# Side-chain swaps in a minibinder against a NUDIX hydrolase

The target, a NUDIX hydrolase from Chloroflexota: MSKRARREVWAAGGVVYRRVDGRIEVVLVARTDEGLWALPKGKPHAGESVEETALREVAEETGLDVAIDTMNGEARRIGSISYRYGGSPDGIPRVRKEVHHFLMHALGGDIAHHDAEHDLVGWYDIHEAAKRMTYSNERSIVERAGALIADGVAAP

The starting 64-residue minibinder: MTPIEKAMAKMKELVDQYAATDSEEEQARLFEQIVKVVDPVPDSEFYDAANKYIAEVMAKKAAQ

Co-folded model of the target and the binder:
């Protein structure tokens, strides 16, 4: 790879939510020995769409059967987070990364069946989840998800 | 150390090694390791600090 080559990478995942007694809970994944609480996400396999990647990675990491919420036949995307680094002329190649997050709900499965990437998967009150999360940009995604969930009932 | 602090320390170590070699093969290997360390960190302040450090190190190398 030349020093001026550009690397473009992406990942996809989501916020899986449920309603419990009028409260919203969301799923976090954790590596508790590292103090890491995060959203489930991962890199695509060859040929996967963004939605396919999000569904597969969330299902694998959480143990849940999930579906992306829809509005007007379109997947409910919470948003994406973009990152850039490198790219100086004789320096490290430029890297551009985008992480796409979708709003999801569970159809079944069991969080006890999560994969080994994380040692803990759990349902958390959405406000407590935001406080517990390690990364500021993922916290922002959870806050946006909360707003979408609150607005999503207003119009069929 | 927090996960962000650990990632920052490792990123800096790898960037220093990248700057210290002129071997294209070694630079390619180090680049993959830098991506692995930086890629999982979805934090804007981390990327800002990482870019600043990378720019400083590479500018210093170019001035030599």
């Amino acid at each position: 790879m030349s020093k001026r080559a550009r690397r473009e990478v992406w990942a996809a995942g989501g916020v899986v939510y449920r309603r419990v007694d009028g409260r919203i809970e969301v799923v976090l994944v954790a590596r508790t020995d590292e103090g890491l609480w995060a959203l489930p996400k991962g890199k695509p396999h060859a040929g996967e769409s963004v939605e396919e990647t999000a569904l597969r990675e969330v299902a694998e990491e959480t143990g849940l059967d999930v579906a992306i919420d829809t509005m007007n036949g379109e997947a409910r995307r919470i948003g994406s987070i973009s990152y850039r680094y490198g790219g100086s002329p004789d320096g490290i190649p430029r890297v551009r990364k985008e992480v796409h997050h979708f709003l999801m709900h569970a159809l079944g499965g069991d969080i006890a069946h999560h994969d080994a990437e994380h040692d803990l998967v759990g349902w958390y009150d959405i406000h407590e989840a935001a406080k517990r999360m390690t990364y500021s940009n993922e916290r922002s995604i959870v806050e946006r998800a909360g707003a979408l969930i609150a607005d999503g009932v207003a119009a069929p | 150390m927090t996960p962000i602090e650990k990632a920052m320390a490792k990123m800096k170590e790898l960037v220093d090694q990248y700057a210290a070699t002129d071997s294209e093969e070694e630079q390619a290997r180090l680049f993959e390791q830098i991506v692995k360390v930086v890629d999982p960190v979805p934090d804007s302040e981390f990327y800002d600090a990482a870019n600043k450090y990378i720019a400083e190190v590479m500018a210093k190398k170019a001035a030599q």

The binder's three helices met two main patches on the target. One combined the strand residues Tyr83, Tyr85 and Lys97 with a loop carrying Ile92. The other ran from Thr134 to Glu138, where a loop entered a helix.

All structures and binding changes here were computed predictions, not observations. Each step was built on, and compared with, the best design so far, called the reference. Swaps always name binder residues.

## Step 1: Lys36Glu

Predicted engagement of the target by the Lys36Glu variant stayed about the same. In helix 2, lysine had made no steady contact, whereas glutamate formed a salt bridge with target Lys43. Exposed charge pairs often gain little over being hydrated, which may explain this. Lys36 was kept.

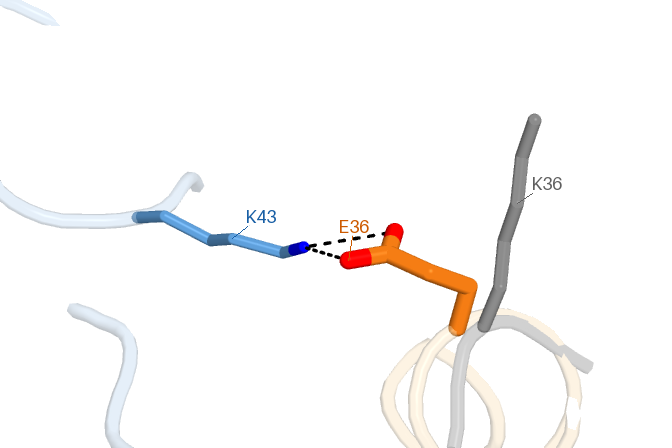
Lys36Glu beside target Lys43, with the old side chain gray, the new one orange and target residues blue. Dashes in these pictures mark polar contacts in a single prediction; a bond that most other predictions lack is treated as absent in the text.

## Step 2: Pro3Asn/Asp39Glu

With Pro3Asn/Asp39Glu, the expected affinity fell. Position 3, in helix 1, traded packing against target Thr134 for a hydrogen bond to target Glu34. In helix 2, Asp39 had formed salt bridges with target Lys43 and Lys97, and the longer glutamate kept only the first. Either swap could have been responsible, and both were dropped.

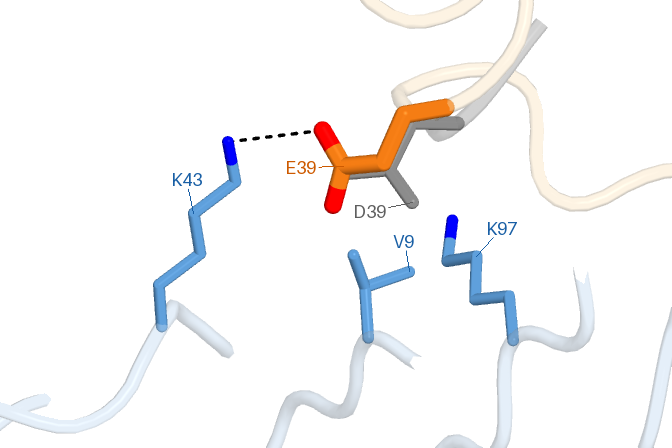
Asp39Glu with target Val9, Lys43 and Lys97.

## Step 3: Tyr47Trp

Modelled binding after Tyr47Trp was essentially unchanged. In helix 3, tyrosine had rested against target Tyr83 and Tyr85, while tryptophan reached only the former. A new hydrogen bond between binder Asp39 and target Tyr83 may have compensated. Tyr47 stayed.

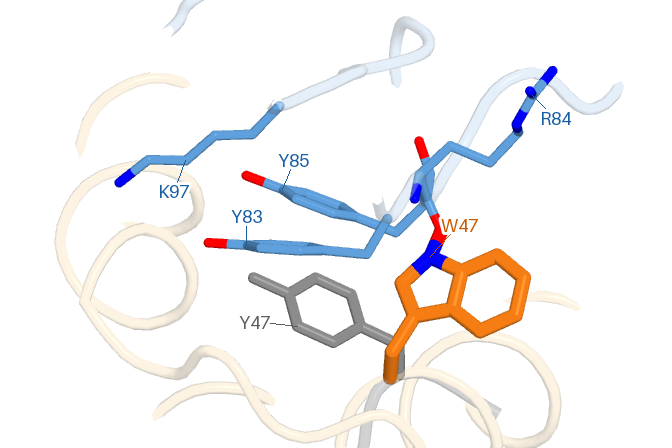
Tyr47Trp with target Tyr83, Tyr85 and Lys97.

## Step 4: Pro40Tyr/Asp43Leu

For Pro40Tyr/Asp43Leu, the model predicted impaired binding. Both sat in the loop between helices 2 and 3. Tyr40 gained a hydrogen bond to target Glu34, where proline had only grazed the surface. Leu43 leaned on target Tyr135 but gave up aspartate's hydrogen bonds to target Ser136, a plausible cost. Neither was kept.

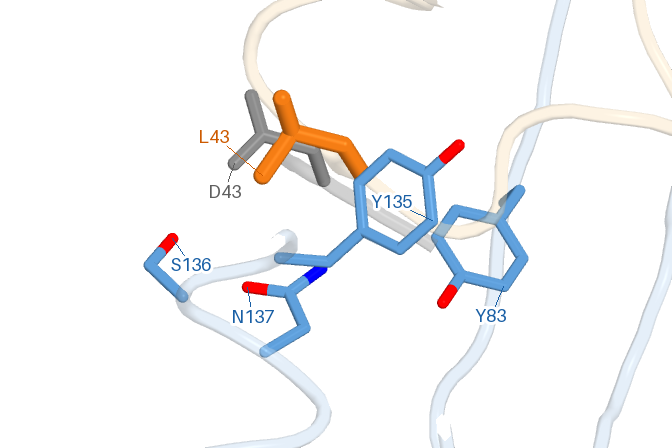
Asp43Leu with target Tyr135, Ser136 and Asn137.

## Step 5: Asn51Leu/Met58His

The computed verdict on Asn51Leu/Met58His was a loss, so the reference stood. In helix 3, leucine still touched target Tyr85 but could not reproduce asparagine's hydrogen bonds to the backbone of target Arg84 and Gly86. Position 58 shifted from target Gly91 and Ile92 to Ser88 and Asp90. The two effects could not be separated.

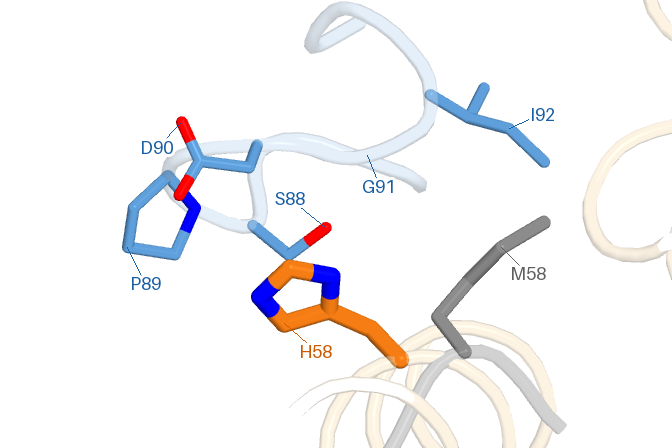
Met58His beside the target loop from Ser88 to Ile92.

## Step 6: Pro3Gln/Tyr18Lys

I'd call Pro3Gln/Tyr18Lys a heavy loser in predicted binding. In helix 1, Pro3 had touched target Thr134, and Tyr18 had covered target Gly91 and Ile92. The variant could not be placed reliably, leaving no new contacts to interpret, and it was discarded.

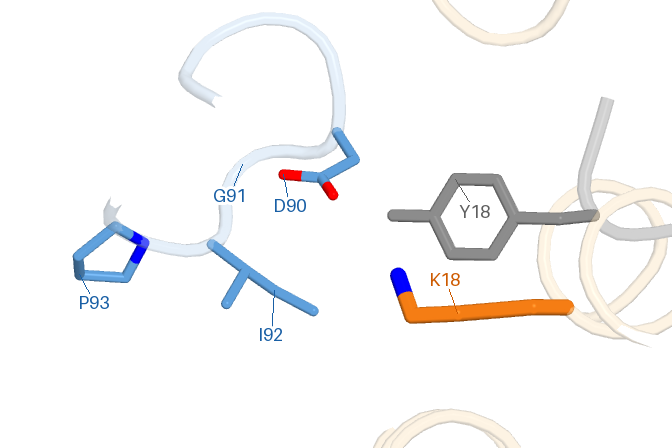
Tyr18Lys with target Gly91, Ile92 and Pro93.

## Step 7: Pro3Tyr/Asn51Met

Predicted engagement waned with Pro3Tyr/Asn51Met, and the pair was dropped. Position 3 moved from target Thr134 to Tyr135. Met51 lay against target Arg84 and Tyr85 without asparagine's hydrogen bonds. As with leucine, packing may have been a poor substitute, although neither step isolated position 51.

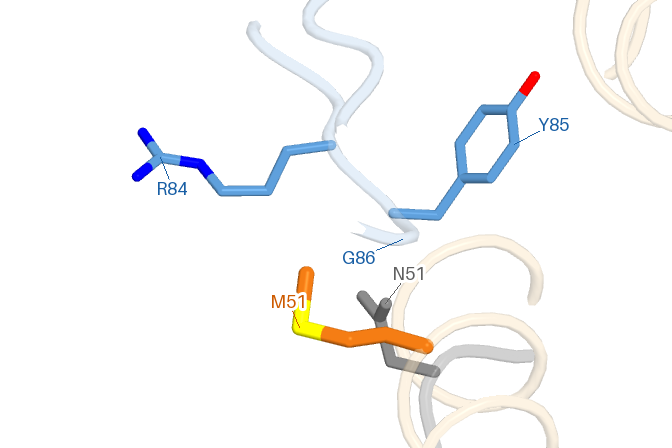
Asn51Met with target Arg84, Tyr85 and Gly86.

## Step 8: Val15Met/Ile54Met

With Val15Met/Ile54Met, the expected affinity rose, and both swaps entered the reference. These positions, in helices 1 and 3, touched target Ile92 before and after. Longer, flexible methionines may have fitted around it better than the branched originals, but neither swap could be credited alone.

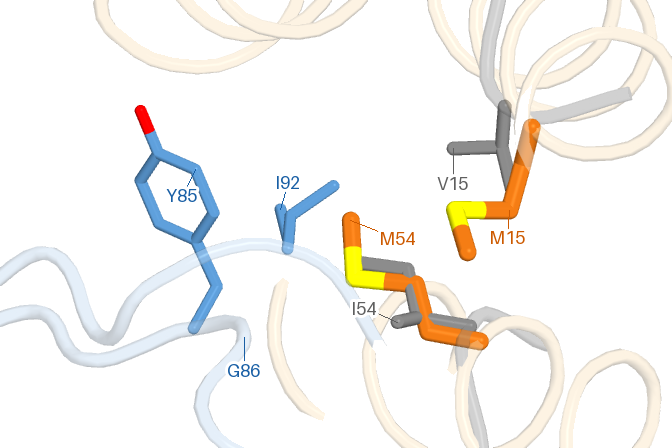
Val15Met and Ile54Met with target Tyr85, Gly86 and Ile92.

## Step 9: Met15Tyr/Asn51Trp

Modelled binding after Met15Tyr/Asn51Trp was sharply reduced. Met15 had touched target Ile92, and Asn51 had bonded to the target backbone. The bulky rings may have crowded the interface, but no trustworthy arrangement emerged to confirm this. Both were rejected.

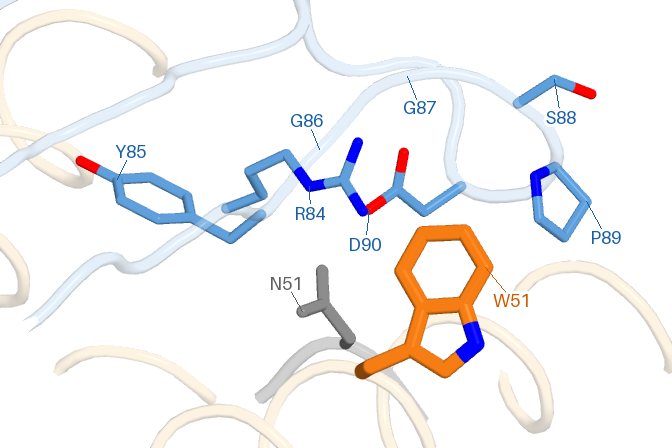
Asn51Trp beside target residues Arg84 to Asp90.

## Step 10: Lys6Arg/Gln27Lys

For Lys6Arg/Gln27Lys, the model predicted improved binding, and both were carried forward. Neither original residue had a steady partner. Arg6, in helix 1, now brushed target Glu34, while Lys27, in helix 2, still had none. Charge attraction may have helped, but the contacts explained little.

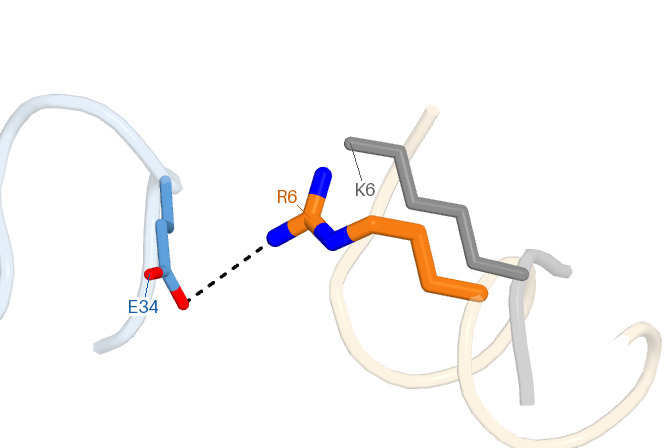
Lys6Arg with target Glu34.

## Step 11: Pro42Gly

The computed verdict on Pro42Gly was a gain, and it joined the reference. The loop proline had contacted target Tyr83, Tyr135 and Glu138. Glycine gave these up and restored a backbone-to-backbone hydrogen bond with target Asn137, seen in the starting design. Its flexibility probably let the loop settle more comfortably.

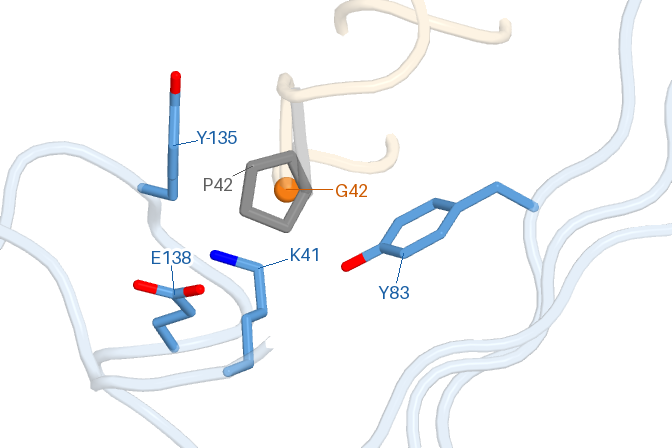
Pro42Gly with target Tyr83, Tyr135 and Glu138.

## Step 12: Val41Trp

Predicted engagement by the Val41Trp variant waned steeply. Tryptophan kept valine's contact with target Tyr135 and added target Leu36. However, binder Gly42 lost its bond to target Asn137, and binder Pro3 and Ile4 left target Thr134 and Tyr135. The large ring apparently displaced its neighbours, and Val41 stayed.

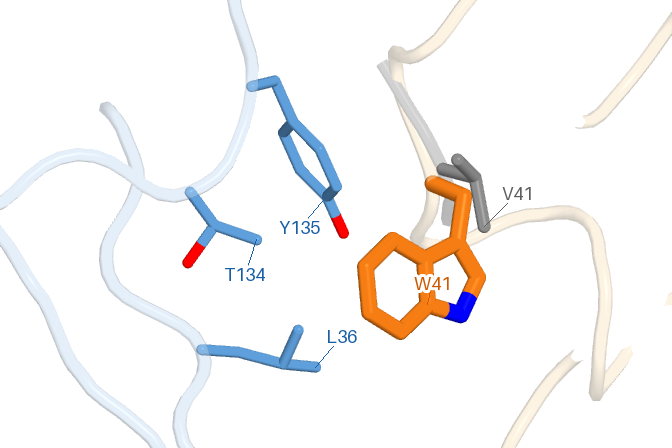
Val41Trp with target Leu36, Thr134 and Tyr135.

## Step 13: Asp43Leu

With Asp43Leu alone, the expected affinity fell a long way. A hydrogen bond to target Ser136 became simple packing, and contacts gained by binder Asp39 and Gly42 did not compensate. Serine at the start of a helix offers hydrogen-bond donors, which probably suited aspartate much better. Asp43 was retained.

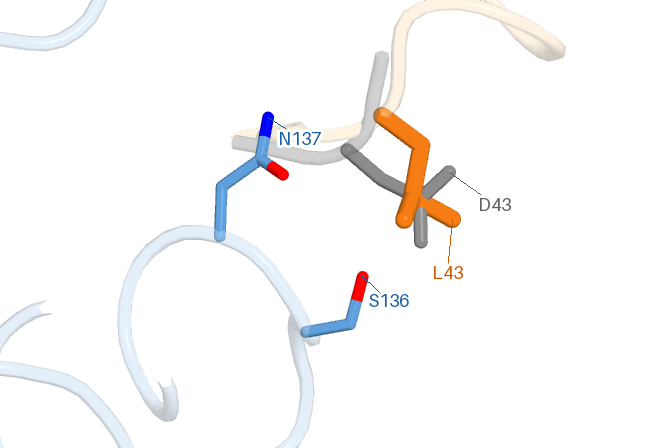
Asp43Leu with target Ser136 and Asn137.

## Step 14: Val38Ile/Met58Trp

Modelled binding after Val38Ile/Met58Trp was reduced, so neither was kept. Position 38, in helix 2, still met target Tyr85, and position 58 still met target Asp90 and Gly91, as in the reference. The larger side chains found no new partners, and the contacts did not explain the decline.

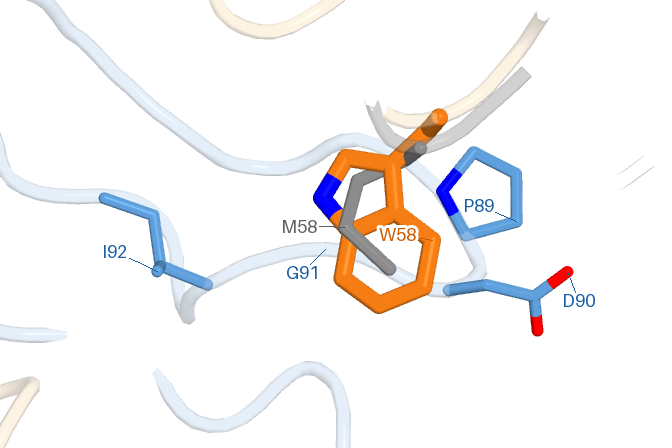
Met58Trp with target Asp90, Gly91 and Ile92.

## Step 15: Tyr47Gln

For Tyr47Gln, the model predicted severely impaired binding. Tyrosine had stacked up contacts with target Tyr83 and Tyr85 and a hydrogen bond to target Lys97. Glutamine kept only the first, and binder Asn51 lost its bond to target Arg84. Since tryptophan had been tolerated earlier, the missing aromatic ring was a likely cause. The reference stood.

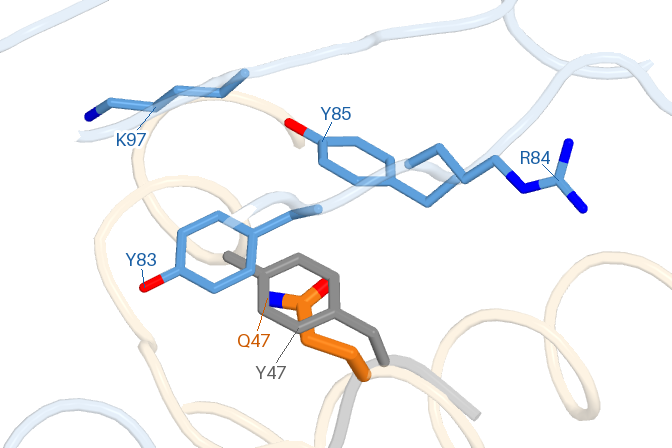
Tyr47Gln with target Tyr83, Arg84, Tyr85 and Lys97.

## Step 16: Tyr18Phe/Tyr47Met

I'd call Tyr18Phe/Tyr47Met a predicted loser by a wide margin. Phe18 still covered target Gly91 and Ile92 but lacked the hydroxyl that had bonded to the glycine's backbone. Met47, like glutamine, held target Tyr83 while losing Tyr85 and Lys97. Either loss could have mattered, and neither swap was adopted.

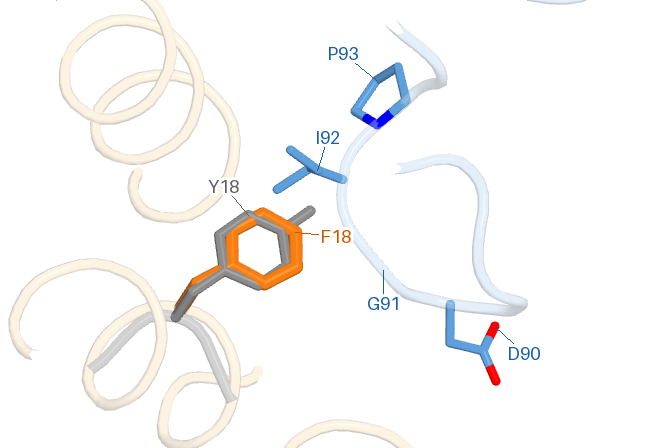
Tyr18Phe with target Gly91, Ile92 and Pro93.

## The final design and the target's preferences

The best design overall: MTPIERAMAKMKELMDQYAATDSEEEKARLFEQIVKVVDPVGDSEFYDAANKYMAEVMAKKAAQ

It carried Lys6Arg/Val15Met/Gln27Lys/Pro42Gly/Ile54Met and was predicted to bind far better than the start. In its confidently modelled interface, Arg6 hydrogen-bonded to the backbone of target Glu34, while Met15 and Lys27 had no steady contact.

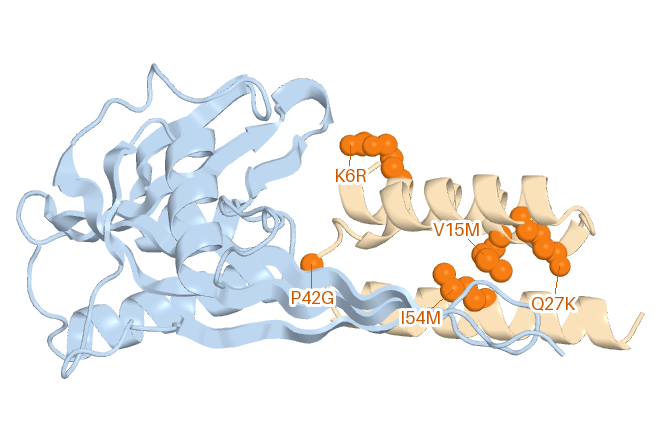
The final complex, with the target pale blue, the binder pale orange and side chains that differ from the start as orange spheres.

The predictions favored hydrophobic cover around target Ile92, supplied by binder Tyr18, Phe31, Ile34 and Met54, the last introduced together with Met15. Along target Tyr83 to Gly86, they favored an aromatic ring at binder position 47 and, less certainly, a hydrogen-bonding asparagine at 51. Near target Tyr135 to Asn137, the binder loop did best with compact Val41, flexible Gly42 and hydrogen-bond-accepting Asp43.

The clearest things to avoid were a bulky ring at 41, a hydrophobic replacement at 43 and loss of the ring at 47. Paired swaps also suggested caution at binder positions 3, 18, 39 and 58.